# A minibinder against the PPIase domain of trigger factor

The target is the FKBP-type PPIase domain of trigger factor, a ribosome-associated chaperone, from Aquifex aeolicus.

Target sequence: GDMLVVEYEVEEIGGEGEKVKQETSVILGQGMLRPEVEEALKGKKVGEEVELKELPLYDQEGKEVGKVNIKIKIKEIKKKVLP

Starting binder, 73 residues: NNEEEEEEERRLERLAKYIIKDFLAKGEDLSLKNLKKGAREVVKEAGVEDEEKFIEAVKKAFAEYVMFNKKFQ

This is the structural model for those sequences.
Amino acid sequence: GDMLVVEYEVEEIGGEGEKVKQETSVILGQGMLRPEVEEALKGKKVGEEVELKELPLYDQEGKEVGKVNIKIKIKEIKKKVLP
Amino acid sequence: NNEEEEEEERRLERLAKYIIKDFLAKGEDLSLKNLKKGAREVVKEAGVEDEEKFIEAVKKAFAEYVMFNKKFQ
């Protein structure tokens, strides 16, 4: 699938509401991203923002151990080009 | 020199990812407050010189755990 360069911001729900901002590259369709995140990014264009609110985090036993908001901005889309 | 800095950054990254894994294995609340507290304990025990850089590495590891599916399993 396409390679996206995204800037994303994770906001902690509860506590002090701290935000963590990162930039990364991902390839859609490879199972790299959480399903909710990948679905939100499908069909989007450069410059678009998506937001996932109140996303639960689970430990290895399925217990909820946190909750976050995620805001993602698409910076680049690199199409797969075959020679 | 740059090689030593890059090696230290990779070490801090590995330690940060270990902290995330440890919290998940113990079922502890995965909050930035608790992760920072855990990071400060590692600084004291492991002798990390740059606490601020290490805390940033832990915050990065947390954000990656949130975004990515299986990179931390």

The site spans several strands and their adjoining loops. Target Tyr8, Val10, Val20, Leu57, Val68 and Ile70 provide a largely nonpolar surface, with acidic Glu12 and Glu18, Val65 and the loop from Gln30 to Arg34 nearby. The binder meets it mainly through its third helix and tail, with further contacts from its first two helices and the loop between them.

All structures and outcomes here are a computer model's predictions, not measurements. Swaps always refer to the binder, and each design is made from, and compared with, the best design so far.

Design 1. The swaps are K59R, K60Q, V66A and K70E. Binder Lys59 pairs with target Glu18 and touches Val20; binder Lys60 lies against target Gln22; binder Val66 meets target Val10, Leu57, Val68 and Ile70; binder Lys70 has no regular partner. The model estimates that the combination boosts binding, and all four swaps are carried forward. Positions 59 and 60 keep their partners, while the new alanine retains target Val10 and hydrogen-bonds through its backbone to target Arg34. Binder Ala63 now reaches target Val10, and binder Leu24 and Asp29 reach target Val65. A smaller side chain may let the helix settle closer, though no swap is isolated.

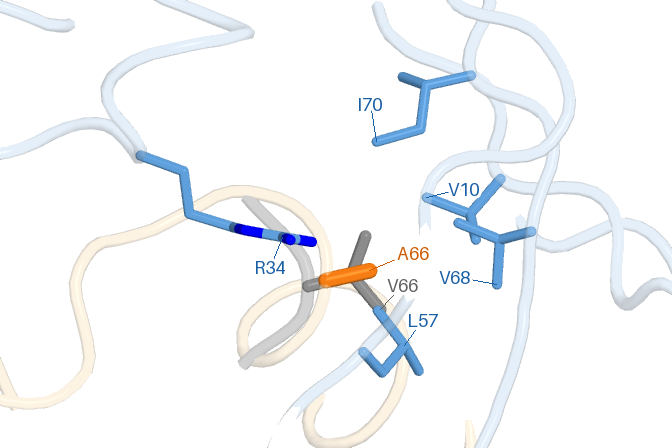
V66A near target Val10, Arg34, Leu57, Val68 and Ile70, with the old side chain gray, the new one orange and target residues blue. These views use one predicted model apiece and draw its polar contacts as dashes; a bond that most other predictions lack is treated as absent in the text.

Design 2. E28R changes a loop residue that grazes target Val65, and Q60I a helix residue resting on target Gln22. Per the model, the pair probably raises affinity, making this the best design so far, with both swaps kept. Neither position changes partners, and binder Phe68 loses target Met32, so the contacts do not explain the gain. Isoleucine's branched shape may suit the aliphatic part of target Gln22.

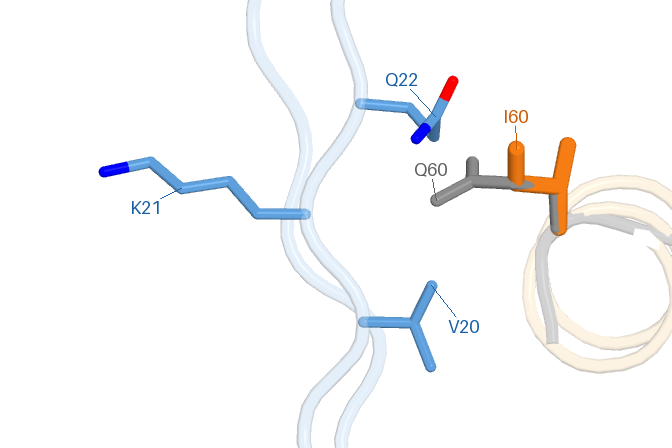
Q60I beside target Val20, Lys21 and Gln22.

Design 3. R59K, I60E, N69P and E70G come together. Binder Arg59 engages target Glu18, Val20 and the Lys19 backbone, and binder Ile60 touches target Gln22. Binder Asn69 shares a backbone hydrogen bond with target Met32, while binder Glu70 skims target Tyr58. As modeled, the set appears to impair binding. Lysine keeps the salt bridge but not the backbone bond, and glutamate stays on target Gln22. Proline, lacking an amide hydrogen, gives up target Met32 and leans on Arg34. The two lost hydrogen bonds are plausible causes.

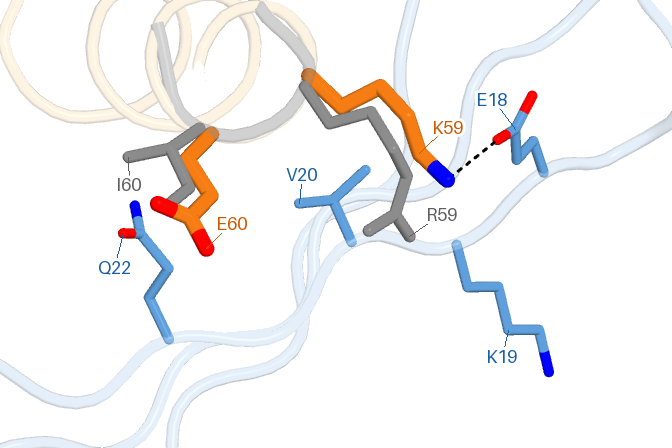
R59K and I60E with target Glu18, Lys19, Val20 and Gln22.

Design 4. I60Q replaces the isoleucine on target Gln22, and K71R a tail lysine with no lasting contact. There is reason to expect that these swaps make binding weaker. Glutamine still lies against target Gln22, and arginine only brushes target Gly31. Together with design 2, this suggests that binder position 60 prefers isoleucine to glutamine, although both comparisons include a second swap.

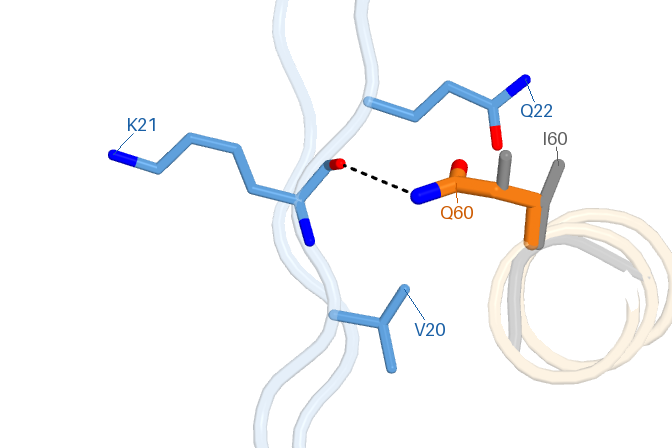
I60Q beside target Val20, Lys21 and Gln22.

Design 5. The swaps are D29Y, K36R, R59L and F72I. Binder Asp29 touches target Val65, binder Lys36 and Arg59 both pair with target Glu18, and binder Phe72 covers target Gly31 and Met32. For predicted binding, the combination is highly detrimental. Tyrosine adds target Gly66 and the new arginine preserves its salt bridge, but leucine holds only target Val20 and isoleucine only target Met32. Losing the polar contacts of binder Arg59 probably contributes.

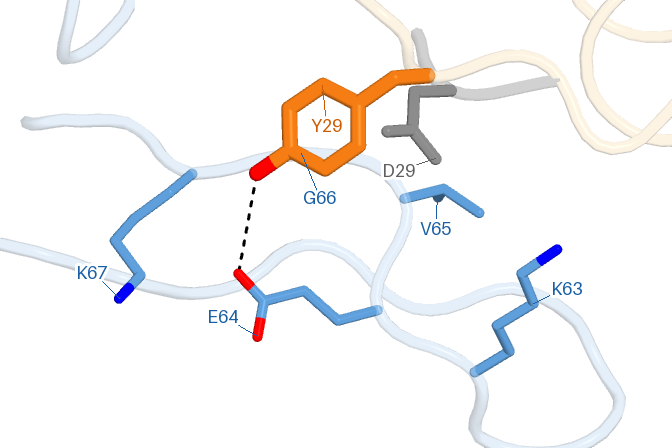
D29Y along the target segment from Lys63 to Lys67.

Design 6. R59N replaces the arginine spanning target Glu18 to Val20, and F72L the ring on target Gly31 and Met32. The prediction reads as a probable loss in affinity. Asparagine retains only target Val20, and leucine scarcely reaches the target loop. Both side chains seem too short for their predecessors' roles, and asparagine offers the acid no countercharge.

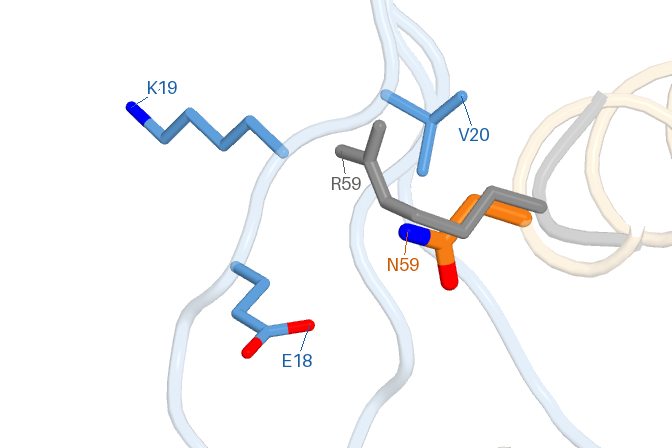
R59N with target Glu18, Lys19 and Val20.

Design 7. This design combines R28N, L30E, F62A and E70K. Binder Leu30 holds target Val65 by packing and a backbone hydrogen bond, and binder Phe62 rests on target Glu12, Leu57 and Val68; the other two residues make only glancing contact. The model estimates that binding is greatly diminished. Positions 30 and 62 both disengage, and binder Leu24 and Asp29 also leave target Val65. Removing two nonpolar anchors likely loosens this whole side of the interface.

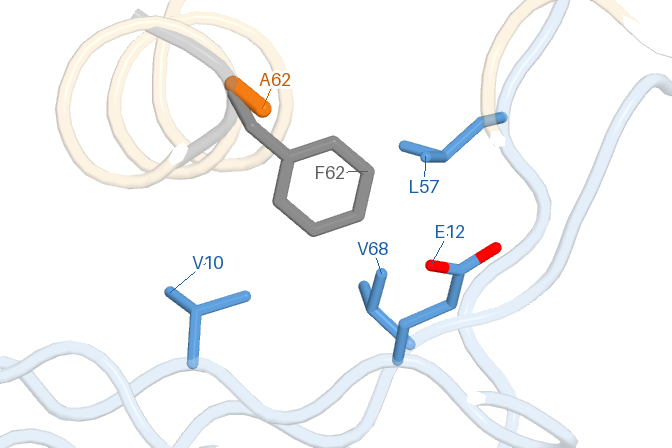
F62A facing target Val10, Glu12, Leu57 and Val68.

Design 8. D29I and L30V alter adjacent loop residues that both touch target Val65. Per the model, they probably lower affinity. Both replacements keep that contact, and the backbone hydrogen bond survives. However, binder Leu24 loses target Val65, and binder Met67 exchanges target Ile70 for Leu33. Two consecutive beta-branched residues may constrain the loop and shift how the binder sits.

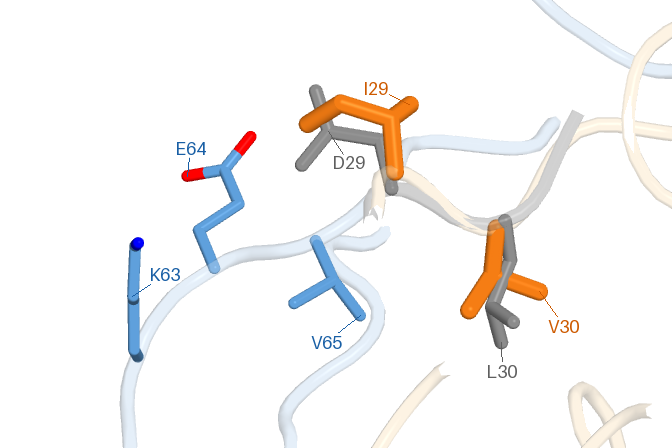
L30V and D29I beside target Lys63, Glu64 and Val65.

Design 9. R59Y replaces the arginine paired with target Glu18, and F68L the ring against target Val26 and Leu33. In the model, these swaps appear to impair binding. Tyrosine hydrogen-bonds to target Glu18, but both salt bridges to that acid disappear, including the one from binder Lys36. Leucine touches target Met32 instead of the ring's partners. Lost charge pairing and reduced nonpolar coverage could each matter.

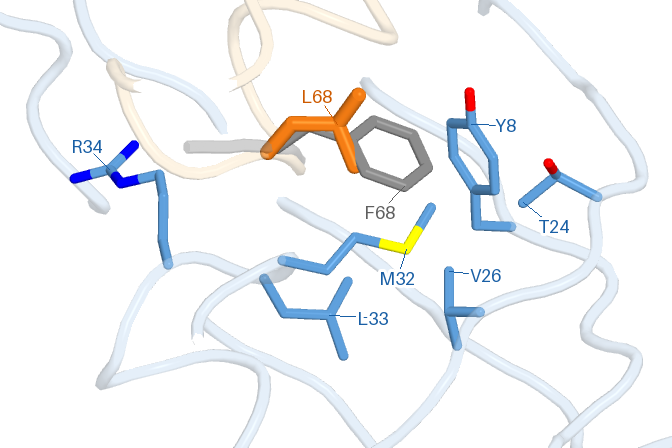
F68L among target Tyr8, Thr24, Val26, Met32, Leu33 and Arg34.

Design 10. The swaps are R28E, R59Q, I60P and F68L. In that order, the old residues graze target Val65, pair with target Glu18, rest on target Gln22 and cover target Val26 and Leu33. Binding is expected to be much weaker. Glutamine keeps only target Val20, and leucine hardly meets the target loop. Proline still touches target Gln22 but may distort the third helix, compounding those losses.

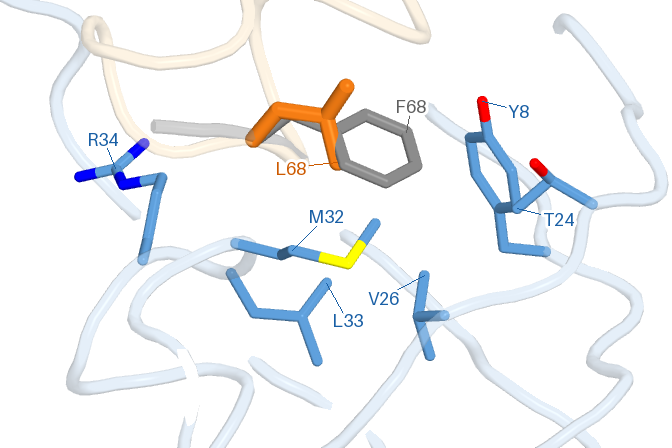
F68L with target Val26, Met32, Leu33 and their neighbors.

Design 11. L24F, E56L, R59E and F62R are made together. Binder Leu24 touches target Asp59 and Val65, and binder Glu56 skims target Gln22. Binder Arg59 pairs with target Glu18, and binder Phe62 lies on target Glu12, Leu57 and Val68. As far as computed binding goes, the set is strongly detrimental. The new phenylalanine gains a backbone bond to target Gln60, and the new arginine bridges to target Glu12 while abandoning Leu57 and Val68. That lost packing, plus repulsion between binder Glu59 and target Glu18, probably outweighs the additions.

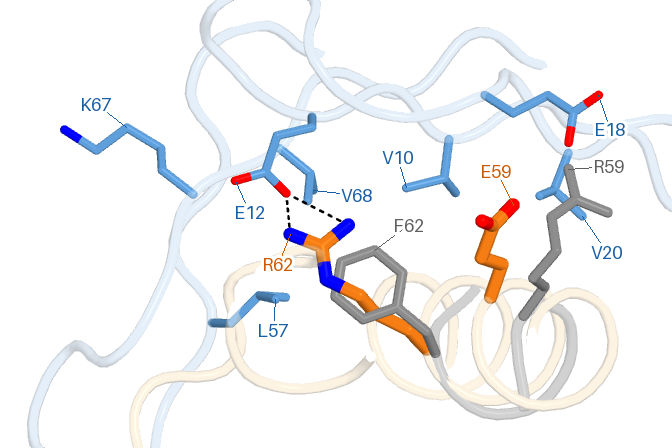
F62R and R59E with target Glu12, Glu18, Val20, Leu57 and Val68.

Design 12. Here L24F and F62R accompany I60M and F72V. The first two replace the residues just described, while the others replace contacts with target Gln22 and with target Gly31 and Met32. The prediction points to a large loss in affinity. Arginine again trades nonpolar packing for a salt bridge to target Glu12, methionine adds target Val20, and valine keeps only target Met32. Since binder Arg59 remains, the charge reversal in design 11 is not needed for a large drop. Removal of binder Phe62 is a likely factor, though L24F is also common to both.

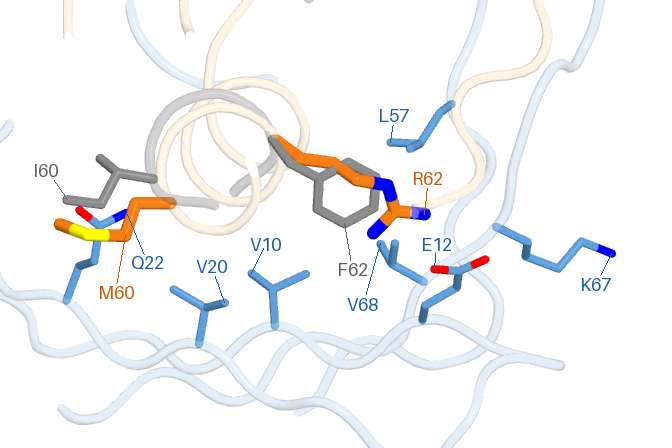
F62R and I60M with target Glu12, Val20, Gln22, Leu57 and Val68.

Design 13. The swaps are L24R, G27Y, L30H and F68W. Both binder leucines touch target Val65, the glycine backbone bonds to target Lys63, and the phenylalanine meets target Val26 and Leu33. The model estimates sharply diminished binding. Tryptophan adds target Thr24 and Met32, and arginine finds the backbone of target Tyr58. However, the packing at binder position 24 and the loop's hydrogen bonds to target Lys63 and Val65 vanish. Disturbing that binder loop may cost more than a larger ring can repay.

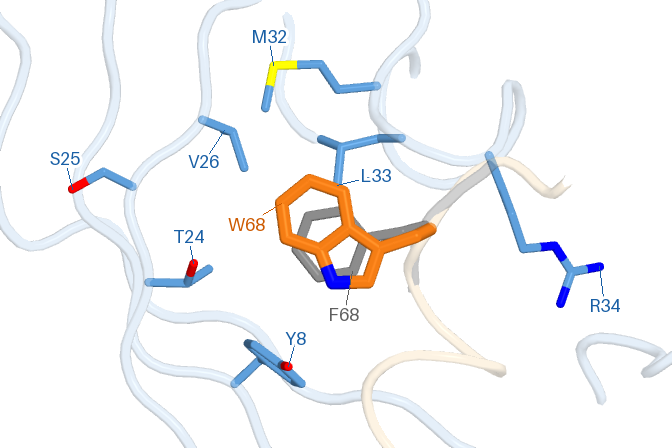
F68W among target Thr24, Val26, Met32 and Leu33.

Design 14. D29L, K36Q, R59Y and N69L change a residue on target Val65, both basic partners of target Glu18, and the asparagine bonded to target Met32. Per the model, affinity probably falls steeply. Binder Leu69 keeps the backbone bond and adds packing on target Gly31, Leu33 and Arg34, although binder Phe72 loses its hold there. Neither glutamine nor tyrosine engages target Glu18, and leaving that acid unpaired is a likely part of the cost.

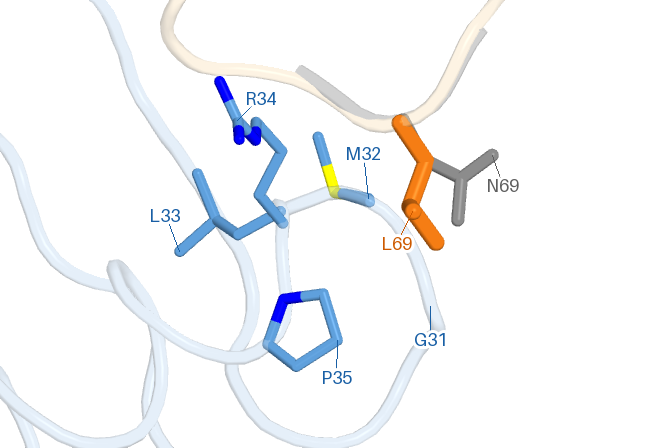
N69L along the target segment from Gly31 to Pro35.

Design 15. A66E replaces the alanine that touches target Val10 and bonds to target Arg34, while E70D shortens a residue just within reach of target Tyr58. The modeled pair appears to impair binding severely. No reliable bound arrangement emerges, so new contacts cannot be assigned. A66E is the likelier cause, since it would push a larger, charged group against a nonpolar surface, whereas E70D is conservative and peripheral.

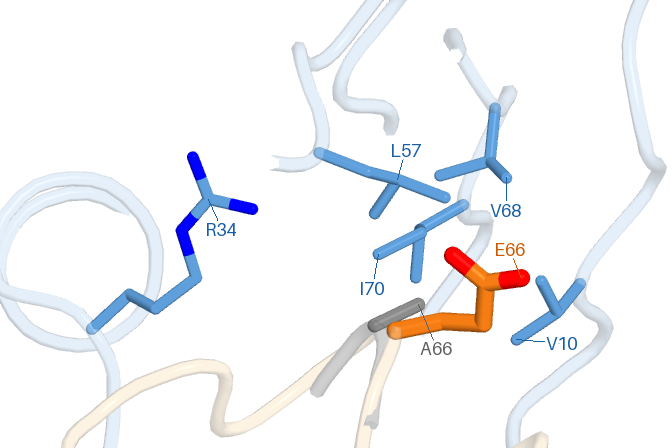
A66E with target Val10, Arg34, Leu57, Val68 and Ile70.

Design 16. This design carries A63L, F68M, E70Q and F72E. Binder Ala63 sits on target Val10 and Val20, and binder Glu70 brushes target Tyr58. The two phenylalanines cover target Val26 and Gly31 to Leu33. There is reason to expect far weaker binding. Leucine extends to target Tyr8, Lys21 and Gln22, but methionine and glutamine make only faint contact, and binder Glu72 has no stable partner. The tail's lost aromatic packing may be responsible, and leucine's bulk could also prop up the helix.

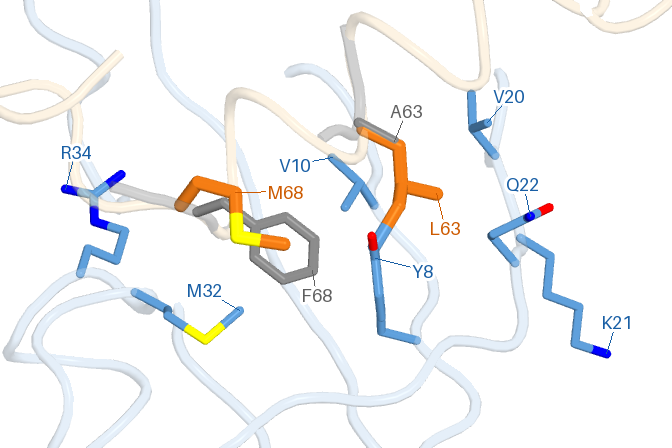
A63L and F68M with target Tyr8, Val10, Val20, Gln22, Met32 and Arg34.

Design 17. The swaps are L30V, E56W, M67Y and E70F. Binder Leu30 bonds to target Val65, and both glutamates are marginal. Binder Met67 nestles among target Tyr8, Val37, Ile70 and Ile72 and shares a backbone bond with target Arg34. For predicted binding, the set is detrimental. Tyrosine gains target Leu33 but loses Ile70, both backbone bonds disappear, and the other new rings find little to touch. A rigid ring may fit this hollow less well than flexible methionine.

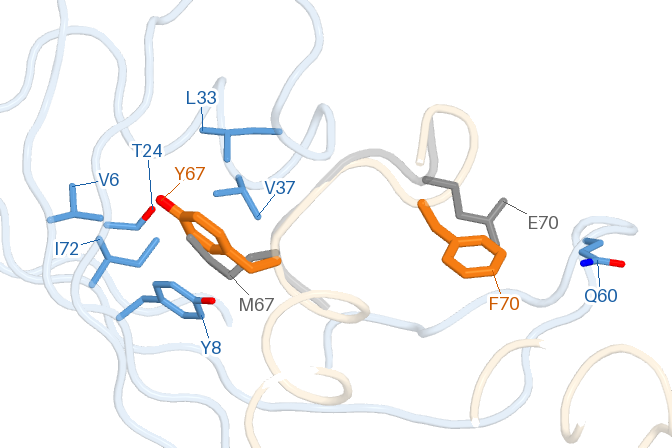
M67Y and E70F with target Tyr8, Leu33, Val37, Gln60 and Ile72.

Design 18. D29G removes the side chain on target Val65, and I60M replaces the isoleucine on target Gln22. The computed result reads as a probable loss in affinity. Glycine only grazes target Val65, while methionine stays on target Gln22 and adds a hydrogen bond through its backbone. A more flexible loop or the loss of isoleucine's shape could be the cause.

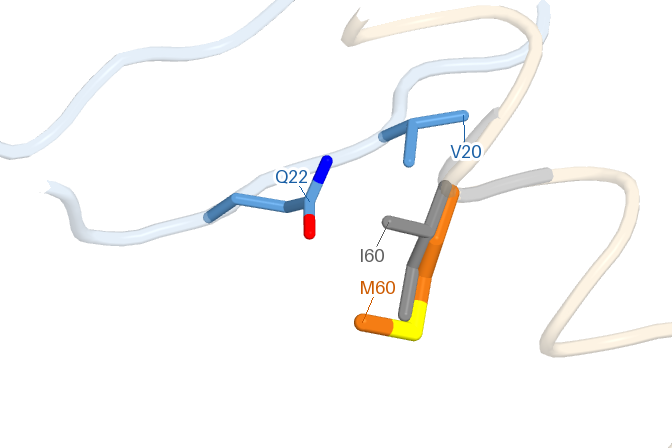
I60M beside target Val20 and Gln22.

The best design overall is design 2, which carries E28R, K59R, K60I, V66A and K70E relative to the start. It is predicted to bind far better than the starting binder, and its interface is modeled with confidence.

Final sequence: NNEEEEEEERRLERLAKYIIKDFLAKGRDLSLKNLKKGAREVVKEAGVEDEEKFIEAVRIAFAEYAMFNEKFQ

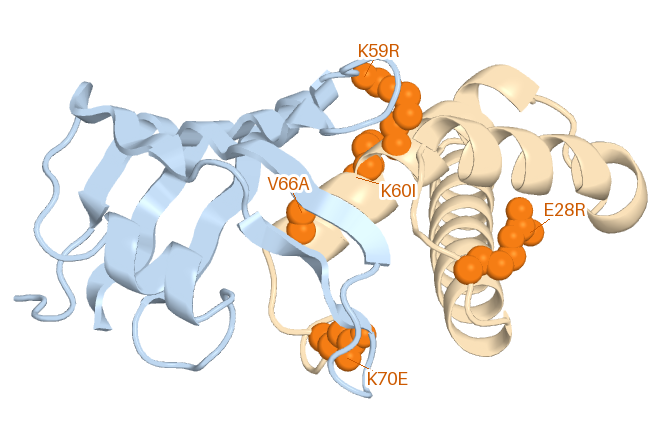
The whole final complex, with the target pale blue, the binder pale orange and side chains that differ from the start as orange spheres.

The predictions favor a third helix lying close to the target's strands, although swaps always come in groups, so preferences at single positions are inferences. Small alanines suit binder positions 63 and 66 over target Val10. Phenylalanine suits position 62 over target Leu57 and Val68, isoleucine suits position 60 beside target Gln22, and flexible methionine suits position 67 among target Tyr8, Val37, Ile70 and Ile72.

Around this core, they favor binder Lys36 and Arg59 paired with target Glu18, and binder Leu24, Asp29 and Leu30 gathered on target Val65. In the tail, aromatic Phe68 and Phe72 and the backbone of Asn69 hold the target loop around Met32. They disfavor a neutral or acidic residue at binder position 59, charge at 62 or 66, smaller replacements for the interface phenylalanines, and prolines or loop swaps that interrupt backbone hydrogen bonds.